# Nanobody variants against a KTSC domain-containing protein

The starting design was a 113-residue nanobody modeled against a KTSC domain-containing protein from Pedobacter agri. All structures and effects on binding were computed, and none has been tested experimentally.

Target sequence: MKKVTLLNQSFNVHDRLEQFNVNIAQSSSVSFFGSNPNTGSMFVQFKNGGTYIYSGVTPEVRKEMHTAPSIGSFISKNLVKKFPSEKLEGKGIFS

Starting nanobody: QVQLQESGGGLVQPGGSLRLSCAASGTTYPLFLLGWYRQAPGKERELVASILIDGDAEYAESVEGRFTISRDNVKNTLYLQMNSLKPEDTAMYYCRDELDKSWGQGTQVTVSS

Modelled complex:
Amino acid sequence: MKKVTLLNQSFNVHDRLEQFNVNIAQSSSVSFFGSNPNTGSMFVQFKNGGTYIYSGVTPEVRKEMHTAPSIGSFISKNLVKKFPSEKLEGKGIFS
Amino acid sequence: QVQLQESGGGLVQPGGSLRLSCAASGTTYPLFLLGWYRQAPGKERELVASILIDGDAEYAESVEGRFTISRDNVKNTLYLQMNSLKPEDTAMYYCRDELDKSWGQGTQVTVSS
Repeated sequence: MKKVTLLNQSFNVHDRLEQFNVNIAQSSSVSFFGSNPNTGSMFVQFKNGGTYIYSGVTPEVRKEMHTAPSIGSFISKNLVKKFPSEKLEGKGIFS
Repeated sequence: QVQLQESGGGLVQPGGSLRLSCAASGTTYPLFLLGWYRQAPGKERELVASILIDGDAEYAESVEGRFTISRDNVKNTLYLQMNSLKPEDTAMYYCRDELDKSWGQGTQVTVSS
């Protein structure tokens, strides 16, 4: 099982997310997000554990996410309604 | 999957008001991105209002100032308060979970003299 260390804590990573970077979100609704620049995919994991992979995400959208004032608003406007998605079985990132 | 059930539609005169409800049920709490859509006869289904993941609301220009979307996270219920209704608001109204891409069955709103 693959692991990542974030802020001195170890997390397990779902097999589908092995090639993704993992970032802790500063958000009331989003726990983690990340991208795989080789495939143009992004994932989002919400506080309830639901984890979604979005495909075909343009480099501009992936870049803008890092500077968004609200990551929840950004995801709502630029990711969820714009790109195809797949919901993972189980959590993407977990302790 | 989340199941969505709309209610509160009906027949109303122009200038009247209705409040639509969408009760969500299932194993997932709470729903993070919900929206109201409508479809008039012969037209494509269109977005009316949504609550964004961070809780802010967005509206179609045609309803802004007249409709208010809100959510009760305890009841897991989405609402649409529709004021100053016009005949062009006549449509089947649907709620949708944007993350799971699931729809309710719809509730009819008819605005007629």

Residues are numbered sequentially along each chain, not by an antibody scheme. The nanobody's F32 (CDR1), I53 (CDR2) and L99 (CDR3) converged on target F46, while its L33 and L52 lay against the helical surface around target S76. Nanobody E58 and D100 formed salt bridges with target K77 and K87, respectively, and D100 also hydrogen-bonded to target Y52. Each variant carried nanobody replacements made on the current lead, initially this design, and was compared with it.

Variant 1. L52I (CDR2) with E98Q (CDR3) ranked worse. L52 had rested against target S76 and K77, and E98 against target K81. The variant could not be placed reliably, so the effects of altered branching and lost charge remained unresolved.

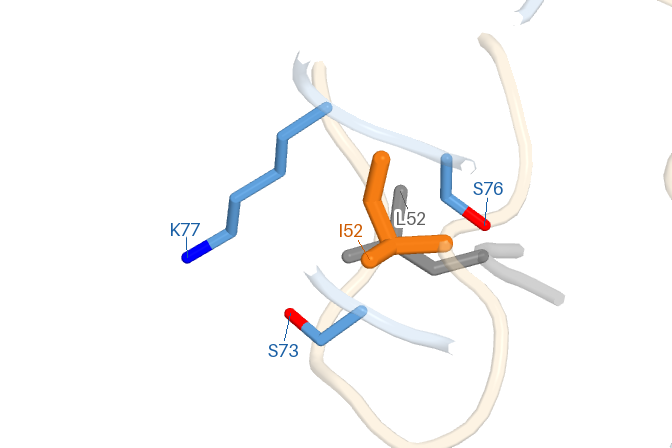
L52I is shown near target S73, S76 and K77, with the old side chain gray, the new one orange and target residues blue. Dashes in these pictures mark polar contacts in a single prediction; the text goes by what most predictions agree on, which may be fewer bonds.

Variant 2. I53P with L99G was predicted to impair binding. Both original side chains had covered target F46, and the I53 backbone had hydrogen-bonded to target S29 and S76. No dependable pose emerged, plausibly because proline lacks a backbone NH and glycine offers no side chain for packing.

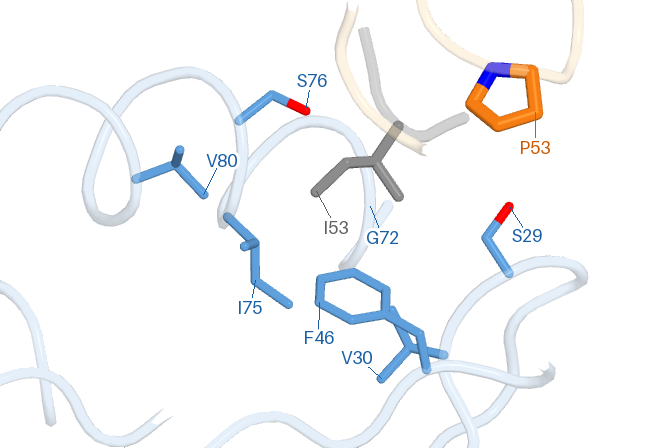
I53P is overlaid on the earlier pose near target S29, F46 and S76.

Variant 3. S50Q with A57T, both in CDR2, ranked far better and became the current lead. S50 had only grazed target K81, whereas the longer glutamine hydrogen-bonded to it. Position 57 made no persistent contact with either side chain. The new bond may have helped, but the replacements were not tested separately.

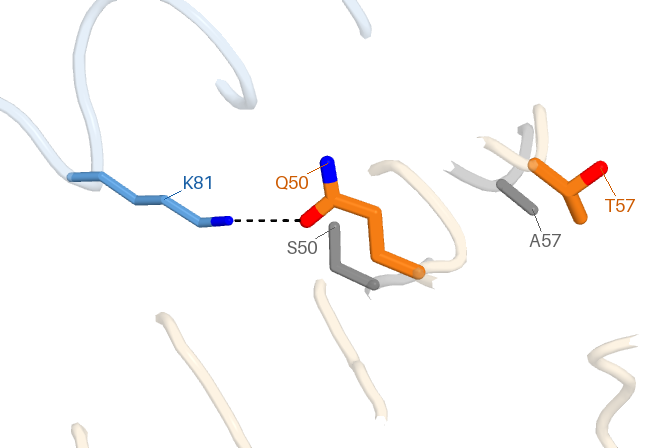
S50Q and A57T are shown with target K81.

Variant 4. L52F with D100L was strongly disfavored by the calculation. Leucine could not maintain the D100 bonds to target Y52 and K87. The larger F52 met target S76 and K77 instead of S73 and S76, and the nanobody shifted, with I53 losing target S29, F46 and I75.

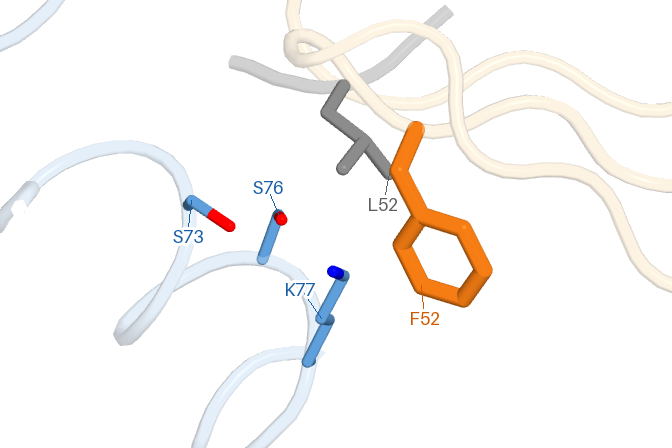
L52F is shown beside target S73, S76 and K77.

Variant 5. With L33M and I53N, predicted affinity was lower. Methionine retained the contacts with target S76 and V80. Asparagine, however, left target F46, G72 and I75 and only brushed S28 and S29 in an altered pose, suggesting that a polar amide suited this nonpolar patch poorly.

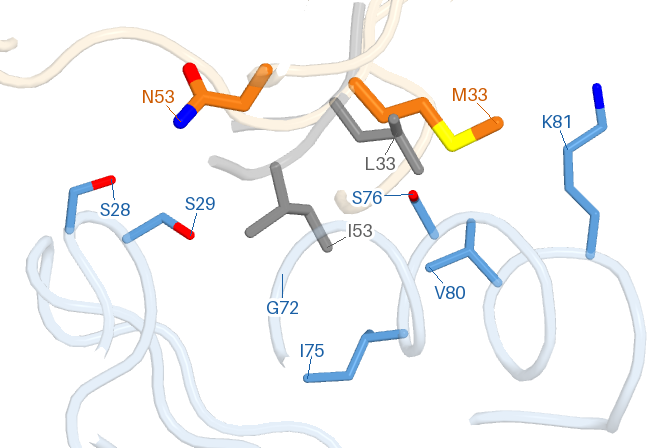
I53N and L33M are shown with target residues including S29, I75 and V80.

Variant 6. F32P with Q50S was predicted to destabilize the complex substantially. Proline kept contact with target F46 but not S29, and nanobody I53 lost target F46 and G72. Serine still hydrogen-bonded to target K81 here, so loss of the aromatic ring offered the likelier explanation.

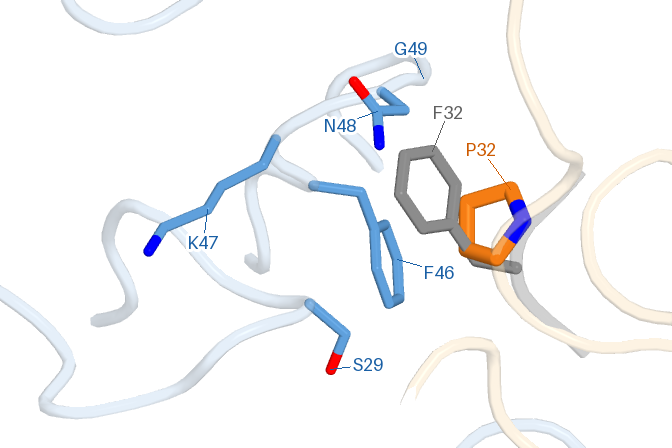
F32P is shown near target S29, F46 and N48.

Variant 7. The CDR3 pair L99N and D100F ranked far worse and gave no credible pose. It put a polar group where leucine had met target F46, Y52 and V80, and an uncharged ring where aspartate had paired with target K87. Either mismatch could have been responsible.

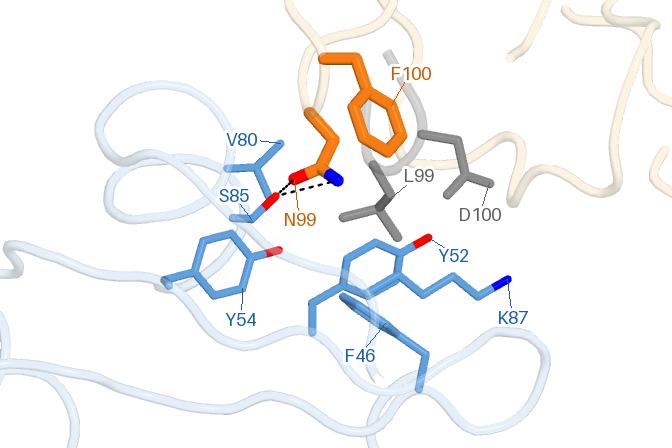
L99N and D100F are shown with target F46, Y52, V80 and K87.

Variant 8. Predicted affinity was much lower with P30Q (CDR1) and I53M. P30 had made only marginal contact with target N48, while I53 had fitted against target F46, G72 and I75. The variant's placement was uncertain, although added flexibility at both positions may have been costly.

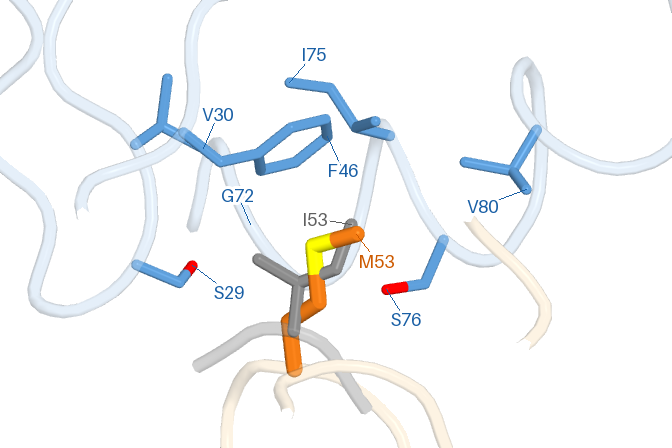
I53M is shown near target F46, G72 and I75.

Variant 9. P30L with L99F was predicted to impair binding markedly. L30 gained packing against target N48. F99 retained target F46 and V80 but lost Y52, and the neighboring D100 lost its bonds to target Y52 and K87. The bulkier ring may have displaced this part of CDR3.

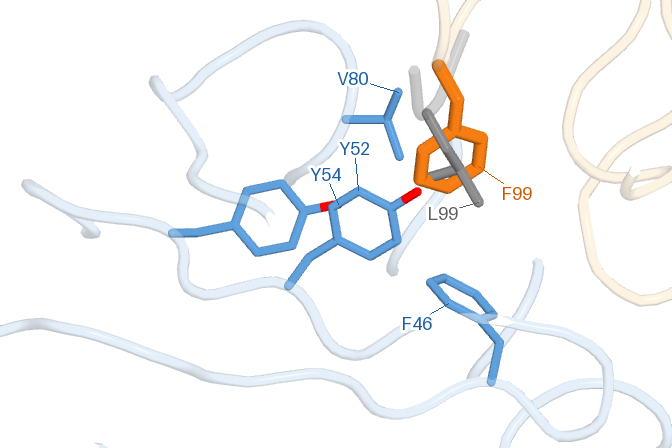
L99F is shown with target F46, Y52, Y54 and V80.

Variant 10. The calculation strongly disfavored L52Q with K101S (CDR3). L52 had lain against target S73 and S76, whereas K101 had scarcely reached target S85. Loss of nonpolar packing at position 52 was a possible cause, but no reliable pose was available to confirm it.

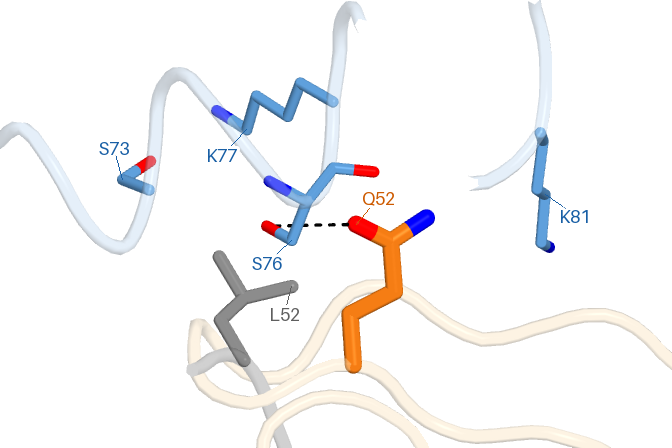
L52Q is shown beside target S73, S76 and K77.

Variant 11. L33I with L99N ranked far worse. Both leucines had contacted target V80, and the variant found no convincing orientation. As in variant 7, asparagine introduced polarity beside target F46 and Y52, although the altered branching at position 33 could also have contributed.

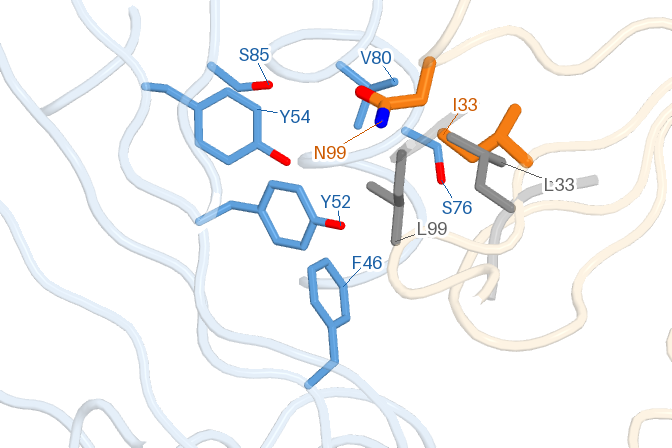
L99N and L33I are shown with target F46, Y52, S76 and V80.

Variant 12. P30E with L33Y was predicted to improve binding and became the current lead. E30, like proline, remained at the fringe of target N48. The larger Y33 kept target S76 and V80 and extended to K81, which lost its contacts with nanobody Q50 and E98. Nanobody D54 gained hydrogen bonds to target S29 as I53 lost one, so the advantage may have involved rearrangement as well as broader packing.

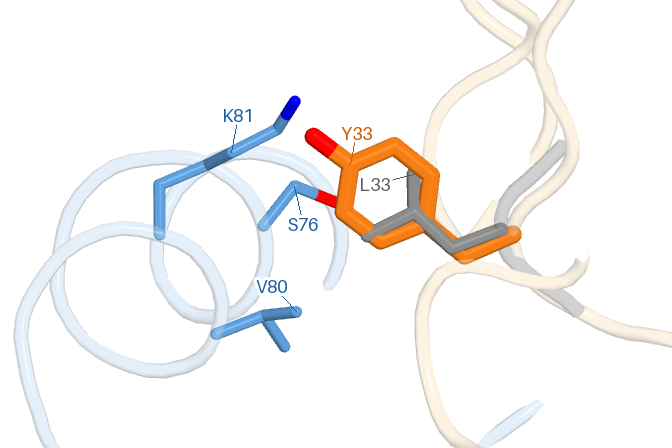
L33Y is shown against target S76, V80 and K81.

Variant 13. I53Q with D54N was predicted to destabilize the complex greatly, and no trustworthy pose resulted. In the current lead, D54 had hydrogen-bonded to target S27, S28 and S29 and the backbone of G72. An amide probably accepted these bonds less well than a carboxylate, while glutamine added polarity beside target F46.

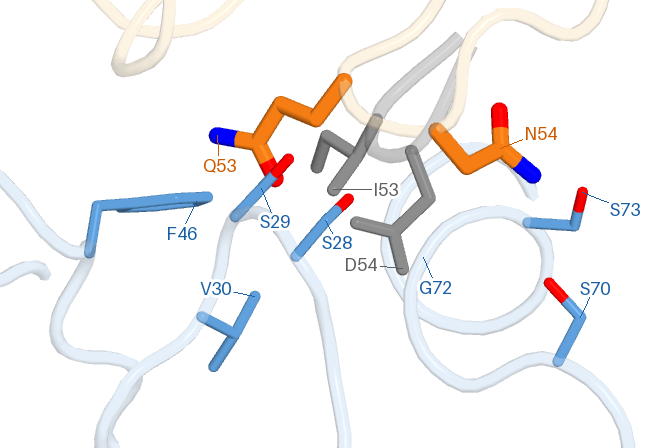
I53Q and D54N are overlaid on the earlier pose near target S28, S29, F46 and G72.

Variant 14. With Q50Y and D54S, predicted affinity was far lower. Q50 had by then been only loosely associated with target K81. The variant could not be positioned with confidence, but serine was probably too short to replace aspartate at the target's serine loop, and tyrosine may have added crowding.

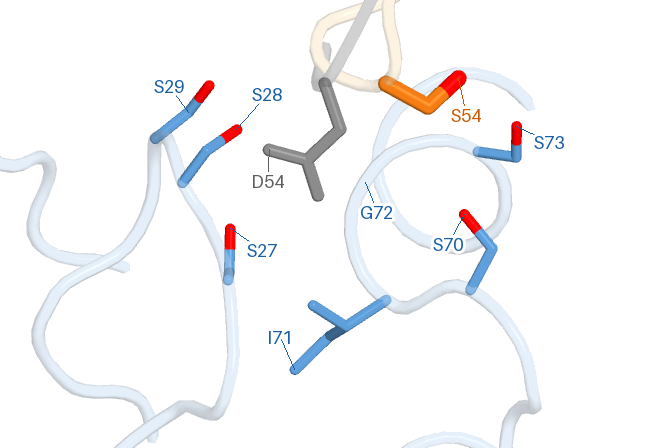
D54S is overlaid on the earlier pose near target S27, S28, S29 and G72.

Variant 15. L52N with D54S ranked far worse, and its binding mode was unresolved. It removed the same carboxylate along with the leucine lying against target S73 and S76. The result was consistent with a need for aspartate at position 54, without isolating it.

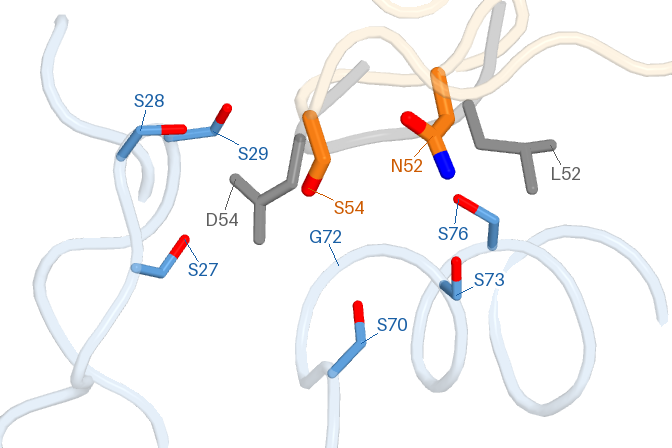
D54S and L52N are overlaid on the earlier pose near target S27, S28, S29, S73 and S76.

Variant 16. Y29F with Y33L, both in CDR1, was heavily disfavored by the calculation. F29 lightly contacted target N48, where tyrosine had made no lasting contact. L33 kept target S76 and V80 but not K81. Nanobody Q50 regained its bond to that lysine, but framework Y37 lost its own, and D54 lost its bonds to target S28.

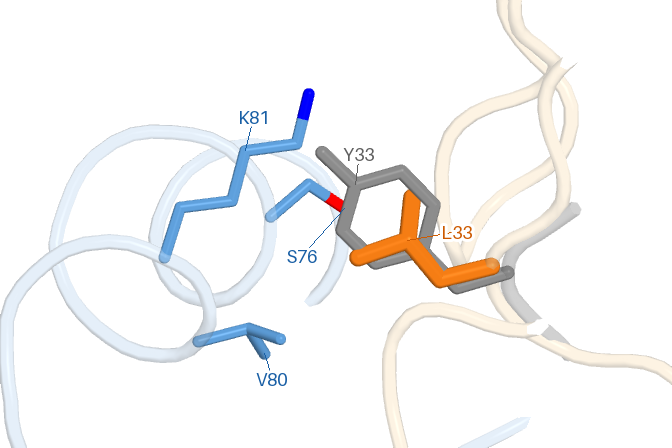
Y33L is shown with target S76, V80 and K81.

Variant 17. F32Y with I53L was predicted to impair binding. Y32 preserved the ring contacts and added a hydrogen bond to the backbone of target N48, while L53 retained target F46, G72 and I75. These local contacts did not explain the result, although nanobody Y33 lost target K81 and D54 lost the backbone of target S28.

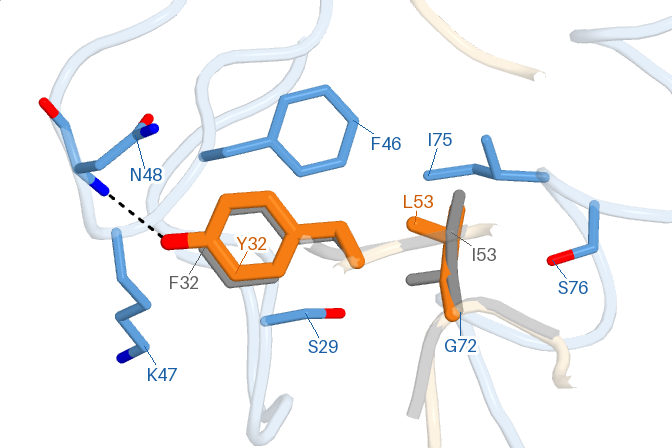
I53L and F32Y are shown with target F46, N48, G72 and I75.

Variant 18. Y33L with E58D ranked worse. The shorter aspartate lost the salt bridge to target K77. As in variant 16, nanobody residues 33 and 37 both lost target K81, suggesting that tyrosine at position 33 supported their arrangement around the lysine.

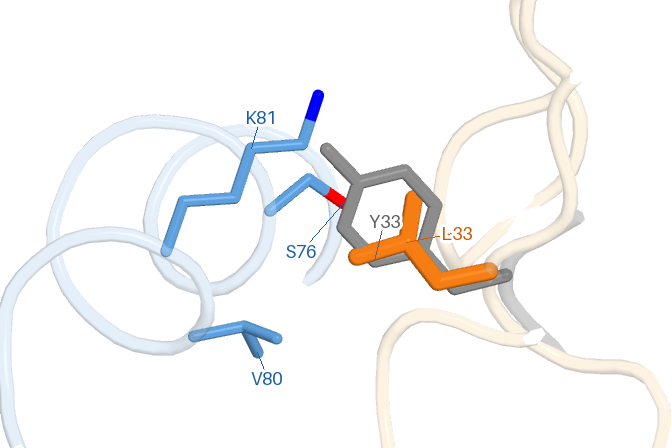
Y33L is shown beside target S76, V80 and K81.

Variant 19. Y29F with E30P was favored by the calculation and became the current lead. The backbones of the restored P30 and of nanobody T28 hydrogen-bonded to target N48, which F29 touched only lightly, and F32 gained target K47. Proline may have held CDR1 in a suitable shape. The presence of Y29F here also pointed to Y33L as the likelier liability in variant 16.

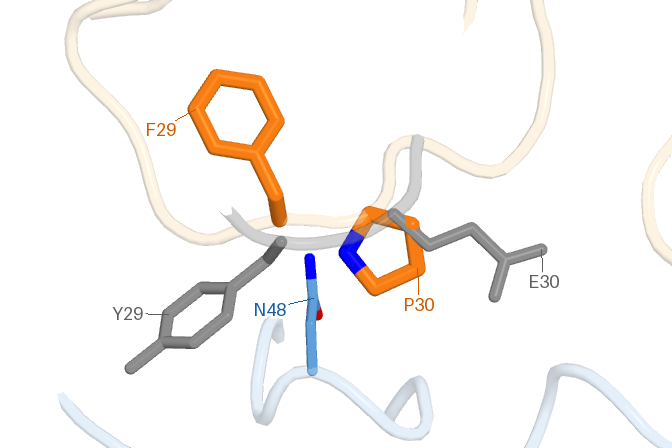
E30P and Y29F are shown with target N48.

Variant 19 was the best design overall. It carried Y29F, L33Y, S50Q and A57T, ranked far better than the starting nanobody and had a confidently modeled interface.

Final nanobody: QVQLQESGGGLVQPGGSLRLSCAASGTTFPLFYLGWYRQAPGKERELVAQILIDGDTEYAESVEGRFTISRDNVKNTLYLQMNSLKPEDTAMYYCRDELDKSWGQGTQVTVSS

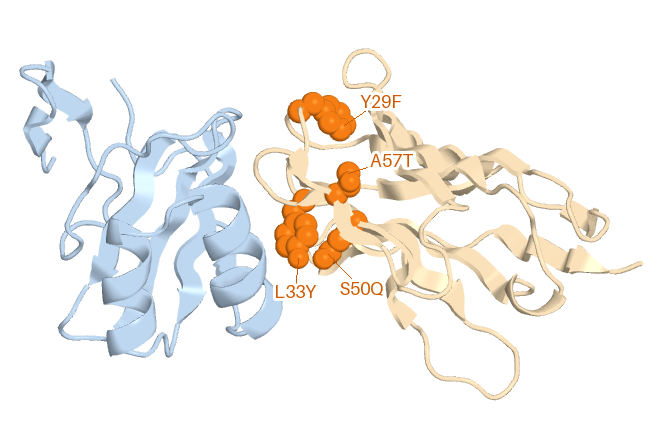
The final complex is shown with the target pale blue, the nanobody pale orange and side chains differing from the start as orange spheres.

Because replacements came in pairs, preferences at single positions remained inferences. The predictions favored a nonpolar center around target F46, formed by nanobody F32, I53 and L99, with L52 against target S76. Tyrosine was preferred at nanobody position 33, spanning target S76, V80 and K81, with nanobody Y37 and E98 also engaging that lysine.

Around this center, the calculation favored acidic nanobody side chains: D54 for the target's S27–S29 loop, E58 for target K77, and D100 for target Y52 and K87. It also favored a CDR1 containing P30, with its backbone bonded to target N48. The changes to avoid, on these predictions, were polar residues at nanobody positions 52, 53 and 99, larger rings at 52 and 99, loss of the ring at 32 or 33, and shortening or neutralizing those three acidic side chains.